# Tracing side-chain replacements in a nanobody against Scavenger receptor cysteine-rich type 1 M130

The target is Scavenger receptor cysteine-rich type 1 M130 from Paramuricea clavata.

Target sequence: MKTIYDNERAQDSRRSPRVGQSRFAILGDSMLKQINARRIQQGMKHKIVVKTFPGAGIKEMNHYVKPTLLTAPNKLILHVGTNDLQRMTPDELLTHVQKLGESITRENGNIELVLSEIITRNDDKTLADKVNEYNKGLAQLCIERNWCLIRHNNIDVNHLNNYGLHLNKQGTSVLAKNIKQFLNRN

Starting nanobody, numbered sequentially along the chain: QVQLVESGGGPVEAGGSLRLSCAASGRTDDILAFAWFRQAPGKEREFLSVLGWSGRSGSIADSVKGRFTMSRDPAKITVYLQMNGLKPEDTAVYYCAAMKLSIIIRKISEESFKDWGQGTQVTVSS

Folding the sequences together gives this model.
């Protein structure tokens, strides 16, 4: 089934870069499914592609990034990890994220890697604590590796739907705004 | 606001060692990382090393890799730069800087750091 790739293409706001125009790719799990690339691109000179992989964890993302890497985006934003914390510790997840980031930057020296914090959650106290621990470690990892980080500390439980995992409309708007704010400052 | 005070600079013979200290005071609870920079006469400020609040070393400049080591004292908000194998080209004013946690963390540059010390002079004689 090629539906994932067809959906990804429908969200692509860029067919080819113009002279002096950067291309930015935003890849992640289902937390990104309501993010609209054209709305993020509105008012900026850069082209935005958003690719969403429902259910993806860090190991799946290692494979899913490869077609996007071949397009040589100027920046790559990765939003992944929510699905992993059910089966691994924050430290284990950080190790996998470090290995993926090192692989990307080693093989693609012109791509600026940007990591995105995973979103708080209200459906499971233990998982919520793991999210907080992971995000603290992610900030340290980005300092250690000199990678960019987009934080989402302005997203709280009021930005989640009634089930406490996925974002409501206001939360999606804040997530998109956080990403856009990063990209506008380039 | 964070105040940073460097100390430990001074004259040293080539091949020698120095340990710089940077004591932080004031509002230190939101510091994400500390860094050392240096500025030699007539040159732009150069990034040397960064240390996260966890105490693990981050990026280090190639010019000092293997010779300089950054560390911190967790009981005091104090970071150190251990400088070994000093060379005359290490002569510079050395600055401590602090990065505070924000919504956006970009690649490390002078602009990443909002709080700076006044600097301490290191002079390496041949």
């Amino acid at each position: 089934m090629k539906t994932i790739y067809d959906n990804e293409r429908a969200q692509d706001s860029r067919r080819s870069p113009r002279v002096g125009q950067s291309r930015f790719a935003i890849l992640g799990d289902s937390m990104l499914k309501q993010i609209n690339a054209r709305r993020i691109q509105q008012g900026m000179k850069h082209k935005i592609v958003v690719k969403t992989f429902p259910g993806a964890g860090i190991k799946e993302m290692n494979h899913y990034v490869k077609p996007t890497l071949l397009t040589a985006p100027n920046k790559l934003i990765l939003h992944v990890g929510t699905n992993d914390l059910q089966r691994m510790t924050p430290d284990e997840l950080l190790t996998h994220v470090q290995k993926l980031g090192e692989s990307i930057t080693r093989e693609n020296g012109n791509i600026e890697l940007v990591l995105s914090e995973i979103i708080t959650r209200n459906d499971d106290k233990t998982l919520a604590d793991k999210v907080n621990e992971y995000n603290k470690g992610l900030a340290q990892l980005c300092i250690e590796r000199n990678w960019c980080l987009i934080r989402h500390n302005n997203i709280d439980v009021n930005h989640l739907n009634n089930y406490g995992l996925h974002l409501n409309k206001q939360g999606t708007s804040v997530l998109a705004k956080n990403i856009k704010q990063f990209l506008n400052r380039n | 606001q964070v105040q940073l005070v460097e100390s430990g600079g001074g004259p040293v013979e080539a091949g020698g060692s120095l340990r710089l200290s940077c004591a932080a005071s004031g509002r230190t609870d939101d510091i994400l990382a500390f860094a050392w920079f240096r500025q030699a006469p007539g040159k732009e400020r150069e990034f040397l090393s960064v240390l996260g609040w966890s105490g693990r070393s981050g990026s280090i400049a190639d010019s000092v890799k293997g010779r300089f080591t950054m560390s911190r004292d967790p009981a005091k908000i104090t970071v150190y730069l251990q400088m070994n194998g000093l060379k005359p080209e290490d002569t510079a004013v050395y600055y401590c800087a602090a990065m505070k946690l924000s919504i956006i963390i970009r690649k490390i540059s002078e602009e990443s750091f909002k709080d700076w010390g006044q600097g301490t002079q290191v002079t390496v004689s041949s």

All structures here are computed models, and the binding outcomes drawn from them are predictions, not measurements.

## 1. Val50Leu/Met99Tyr/Ile105Leu

Compared with the starting design, the first parent, this variant is predicted to bind far worse. In the parent, Val50 in CDR2 and Met99 in CDR3 both rest against target Ile143, while Ile105 in CDR3 lies against target Leu149 and pairs with its backbone. Larger side chains may crowd Ile143, but the variant has no reliable pose to show this.

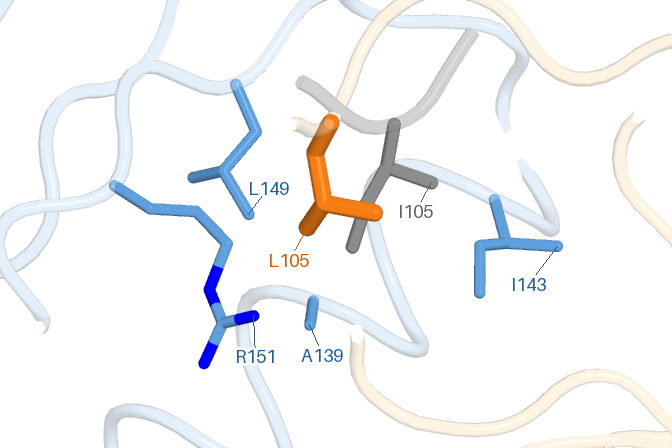
Ile105Leu near target Ile143, Leu149 and Arg151, with the old side chain gray, the new one orange and target residues blue. Only one of the repeated predictions is pictured each time, with dashes for its possible hydrogen bonds; the text goes by what most predictions agree on, which may be fewer bonds.

## 2. Gly52Pro/Ser102Ala

Gly52Pro/Ser102Ala, placed in the parent, shifts predicted binding favorably. Gly52 in CDR2 only grazes target Gln140 and Ile143, whereas proline sits against Ile143 and Glu144 on that helix. Its ring may add nonpolar contact and stiffen the loop. CDR3 position 102 skims target Arg151 before and after. Binder Leu32 and Arg56 gain contacts, while Ala33 and Val50 leave Ile143. Proline makes the more visible change, though neither replacement is tested alone. Both pass into the new parent.

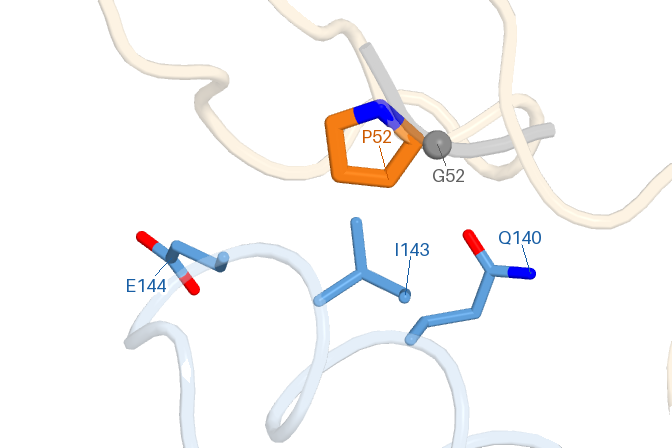
Gly52Pro with target Gln140, Ile143 and Glu144.

## 3. Ile105Val/Arg106Ser/Lys107Glu

The modeled interaction of this variant loses a great deal of strength against the parent. In the parent's CDR3, Ile105 pairs with target Leu149, Arg106 hydrogen-bonds to the backbone of target Phe182, Arg185 and Asn186, and Lys107 touches target Asn146. Shortening two side chains and reversing a charge may disturb this whole stretch, but the pose is too uncertain to say how.

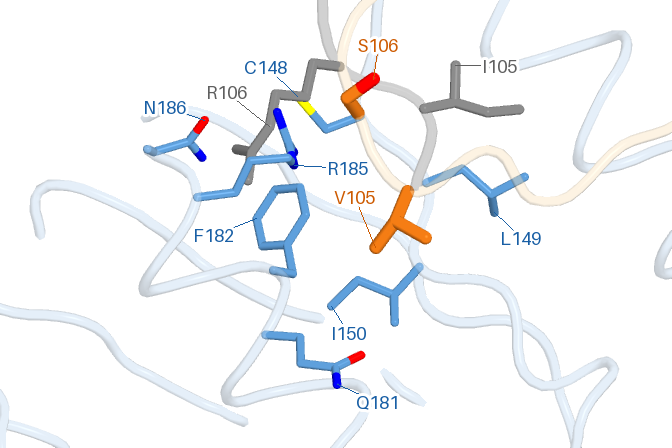
Arg106Ser and Ile105Val with target Leu149, Phe182, Arg185 and Asn186.

## 4. Ser54Glu/Ser57Asp/Arg106Glu

The short version for these replacements: worse binding is expected. Glu106 forms a salt bridge with target Arg185 but gives up arginine's hydrogen bonds to the target backbone. In CDR2, Glu54 loses serine's hydrogen bonds to target Gln140, and Asp57 brings a negative charge close to target Glu144. The lost bonds and the repulsion plausibly outweigh the new charge pair.

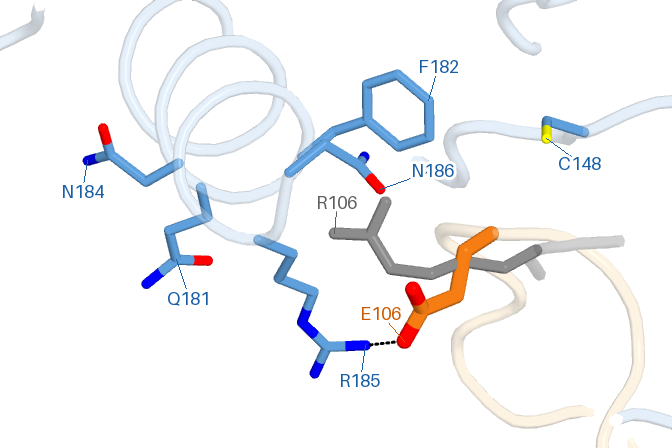
Arg106Glu with target Phe182, Arg185 and Asn186.

## 5. Ser54Asp/Ile108Asp

Relative to the parent, Ser54Asp/Ile108Asp is predicted to bind much worse. The parent's Ser54 hydrogen-bonds to target Gln140, and Ile108 in CDR3 leans on target Asn146 and bonds to it through the backbone. Aspartate is costly to strip of water without a positive partner, which could matter at either site. No dependable pose emerges to check this.

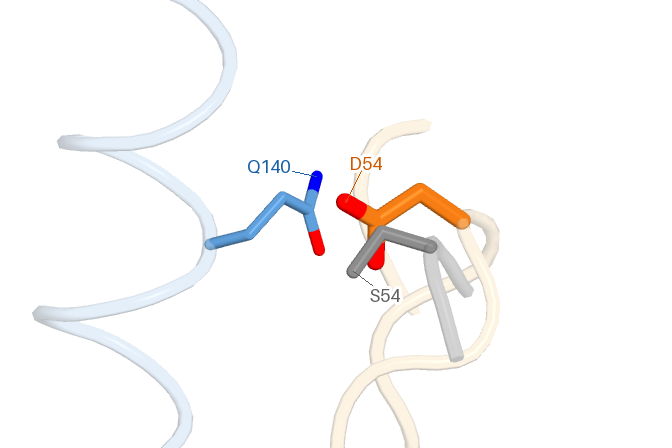
Ser54Asp with target Gln140.

## 6. Ile105Val/Arg106Trp/Ile108Ser

This variant binds the target far worse, according to the prediction. It trims the isoleucines that meet target Leu149 and Asn146, and puts a bulky ring where arginine reaches the backbone around target Phe182. Lost nonpolar surface or crowding could be responsible, but the model cannot place the variant with confidence.

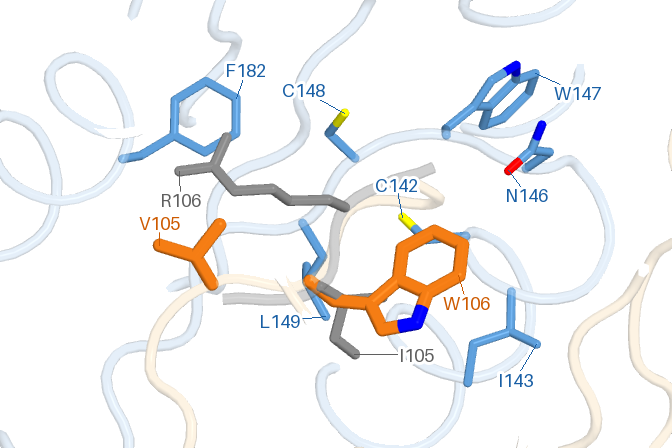
Arg106Trp and Ile105Val with target Ile143, Asn146, Leu149 and Phe182.

## 7. Arg106Val

Arg106Val is assessed against the parent, and its predicted binding is judged better. The pose shifts: valine gives up arginine's bonds near target Arg185, nestles against target Ile143, Leu149 and Arg151, and takes over the backbone pairing with Leu149. Binder Ile104 now pairs with Arg151, and Ile105 lies against target Ile150, Gln181, Phe182 and Arg185.

In effect, CDR3 slides by one residue along the target strand. Valine is compact, nonpolar and inclined to extended backbone shapes, which probably suits this arrangement. Binder Ser57 also gains a hydrogen bond to target Glu144, while Leu32 and Trp53 lose theirs to Gln140. This lone replacement accounts for the predicted gain, and the variant becomes the parent.

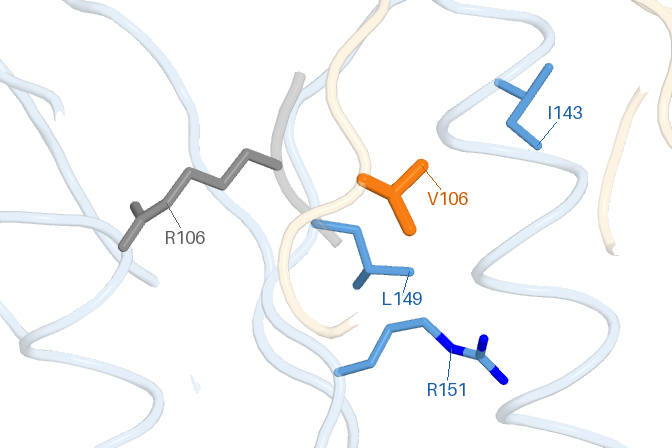
Arg106Val with target Ile143, Leu149 and Arg151, the old binder laid onto the new pose.

## 8. Ile105Tyr/Ser109Thr

Introduced into the parent, Ile105Tyr/Ser109Thr shifts computed binding sharply for the worse. Tyr105 keeps touching target Gln181, Phe182 and Arg185 and adds a hydrogen bond to Gln181, but loses Ile150. Thr109 drops serine's faint contact with Arg185. Binder Ile104 also leaves target Asn154 and Asn178, and Ser57 loses its bond to Glu144, although Arg56 gains a salt bridge there. The ring may fit between strand and helix less well than isoleucine does.

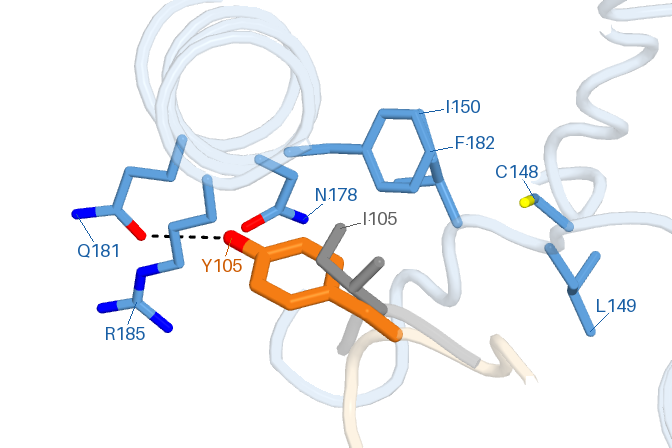
Ile105Tyr with target Ile150, Gln181, Phe182 and Arg185.

## 9. Val50Ile/Pro52Tyr/Lys107Arg

The predicted interaction of this variant is much weaker than the parent's. All the side chains grow: Val50 and Pro52 sit against target Ile143 in the parent, and Lys107 against target Cys148. Tyrosine also removes proline's backbone restraint. Crowding at the helix is plausible, though the pose is too doubtful to confirm it.

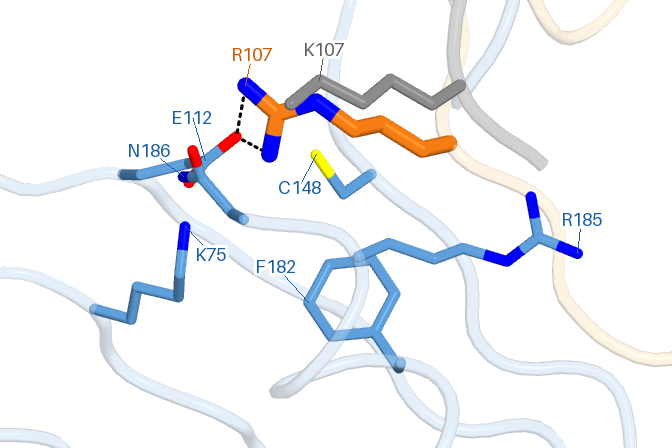
Lys107Arg with target Cys148, Phe182, Arg185 and Asn186.

## 10. Ile103Val/Ile104Pro/Val106Pro

In brief, this variant is expected to bind far worse. Proline has no backbone NH to donate, and the parent pairs positions 104 and 106 with the backbone of target Arg151 and Leu149. Both pairings vanish as the pose shifts, leaving Pro104 brushing Arg151 and Pro106 against target Arg185. Binder Ile105 also loses Ile150, Gln181 and Phe182. Val103 gains a backbone hydrogen bond to Arg151, apparently too little to compensate.

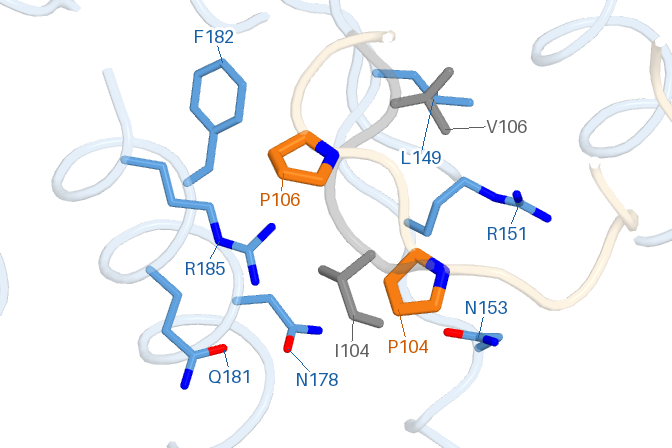
Ile104Pro and Val106Pro with target Leu149, Arg151 and Arg185.

## 11. Ile103Tyr/Ile104Met/Lys107Glu

Next to the parent, this variant probably binds worse in the model. Tyr103, like isoleucine, only skims the target. Met104 keeps the pairing with target Arg151 and the contact with Asn154, but loses Asn178 and Gln181. Glu107 stays against target Cys148 and adds a salt bridge with Arg185, while binder Ile105 leaves Ile150 and Gln181. The looser fit of the CDR3 side chains may cost more than the salt bridge returns.

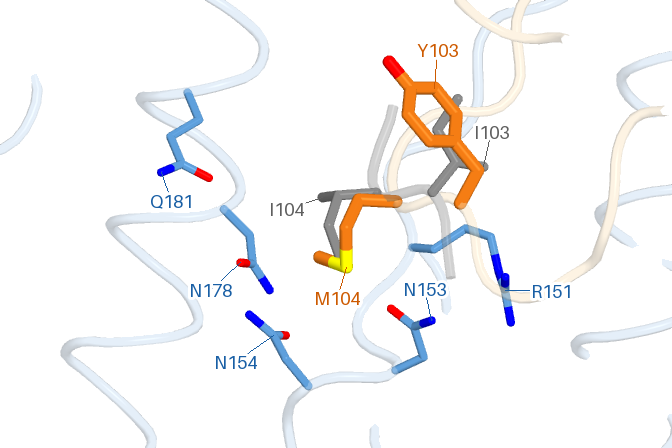
Ile104Met and Ile103Tyr with target Arg151, Asn154, Asn178 and Gln181.

## 12. Pro52Tyr/Ile105Val

The Pro52Tyr/Ile105Val variant binds the target far worse, the prediction suggests. Tyrosine adds bulk where proline meets target Gln140 and Ile143, and valine removes a carbon from the side chain lying against target Ile150 and Phe182. Either could spoil the fit, and no trustworthy pose is available to separate them.

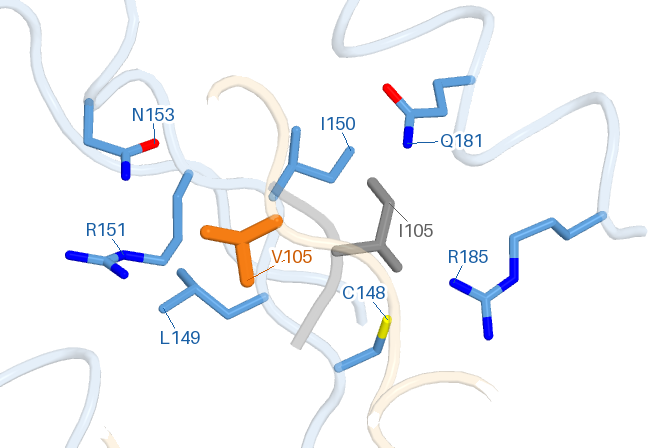
Ile105Val with target Ile150, Gln181 and Arg185, the variant laid onto the parent's pose.

## 13. Ser57Asn/Gly58Lys/Ile103Phe

Weighed against the parent, this variant's predicted binding is judged far worse. Asn57 touches target Glu144 without serine's hydrogen bond, and Lys58 makes no lasting contact despite its complementary charge. The pose shifts, with Phe103 settling against target Asn153 and Asn154 and taking the Arg151 backbone pairing from binder Ile104. Binder Ala102 also loses its bond to Asn153. The ring may pull CDR3 out of its favored alignment, though the CDR2 replacements could contribute too.

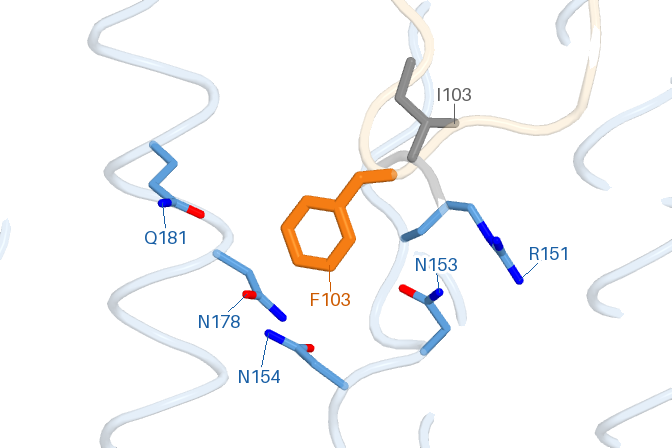
Ile103Phe with target Arg151, Asn153 and Asn154.

## 14. Gly58Leu

Gly58Leu, set into the parent, shifts predicted binding unfavorably. Glycine lightly touches target Glu144, and leucine has no stable contact at all. So small a loss explains little. Glycine may permit a CDR2 backbone shape that other residues resist, which would also fit the result with Lys58.

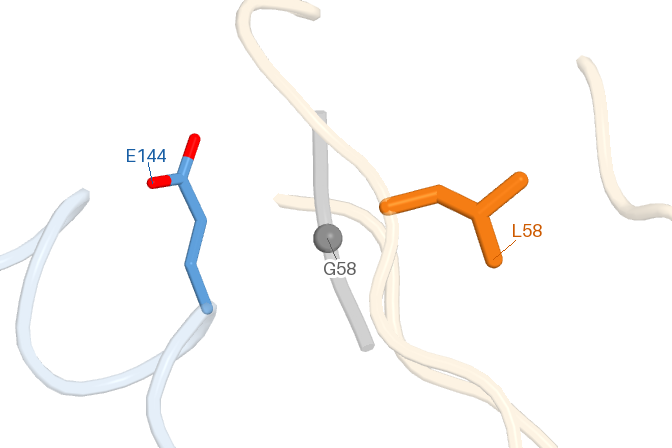
Gly58Leu with target Glu144.

## 15. Ile31Val/Trp53Tyr/Arg56Lys

The computed interaction of this variant gains strength over the parent. These conservative replacements, at position 31 in CDR1 and positions 53 and 56 in CDR2, make no persistent target contact before or after. Elsewhere, binder Val106 loses its contact with target Ile143. The contacts do not explain the gain, and no one replacement can be credited. All are kept.

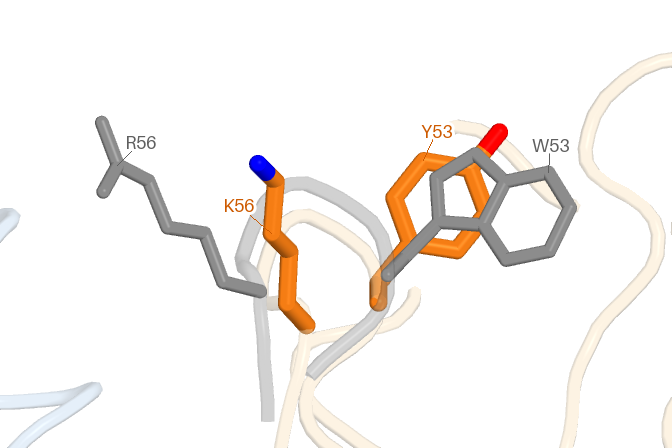
Arg56Lys and Trp53Tyr, with no target residue close enough to be drawn.

## The final design

The best design overall is variant 15, which carries Ile31Val/Gly52Pro/Trp53Tyr/Arg56Lys/Ser102Ala/Arg106Val. It is predicted to bind far better than the start, and its interface is modeled with confidence.

Final sequence: QVQLVESGGGPVEAGGSLRLSCAASGRTDDVLAFAWFRQAPGKEREFLSVLPYSGKSGSIADSVKGRFTMSRDPAKITVYLQMNGLKPEDTAVYYCAAMKLAIIIVKISEESFKDWGQGTQVTVSS

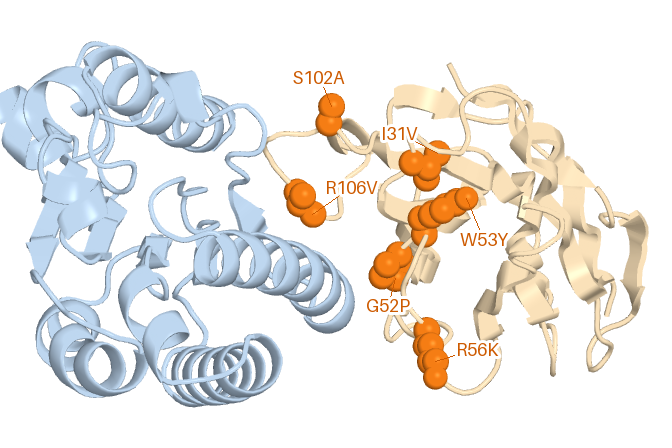
The final complex, with the target pale blue, the binder pale orange and side chains that differ from the start as orange spheres.

## What this target wants from a binder

The predictions favor a CDR3 that runs along the target strand, with the backbones of binder positions 104 and 106 paired to target Arg151 and Leu149. Branched nonpolar side chains suit this stretch: Ile104 against target Asn154, Asn178 and Gln181, Ile105 against Ile150 and Phe182, and Val106 against Leu149. Valine at 106 has the clearest support, since it is tested alone. Every variant that changes Ile105 fares far worse, though always with other replacements present. Binder Lys107 and Ile108 extend the contact to target Cys148 and Asn146, and Glu111 forms a salt bridge with target Arg185.

At the helix bearing target Ile143, the models favor modest nonpolar side chains, as in binder Leu32, Val50 and Pro52. Small polar serines at 54 and 57 supply hydrogen bonds to target Gln140 and Glu144, and position 58 does best as glycine.

The predictions argue against proline at the paired CDR3 positions, aromatic rings at 52, 103 or 105, and acidic side chains at 54 or 57, although these lessons all come from combined replacements. They also caution against trading a close fit for a salt bridge, since variants that add one at that price are predicted to bind worse.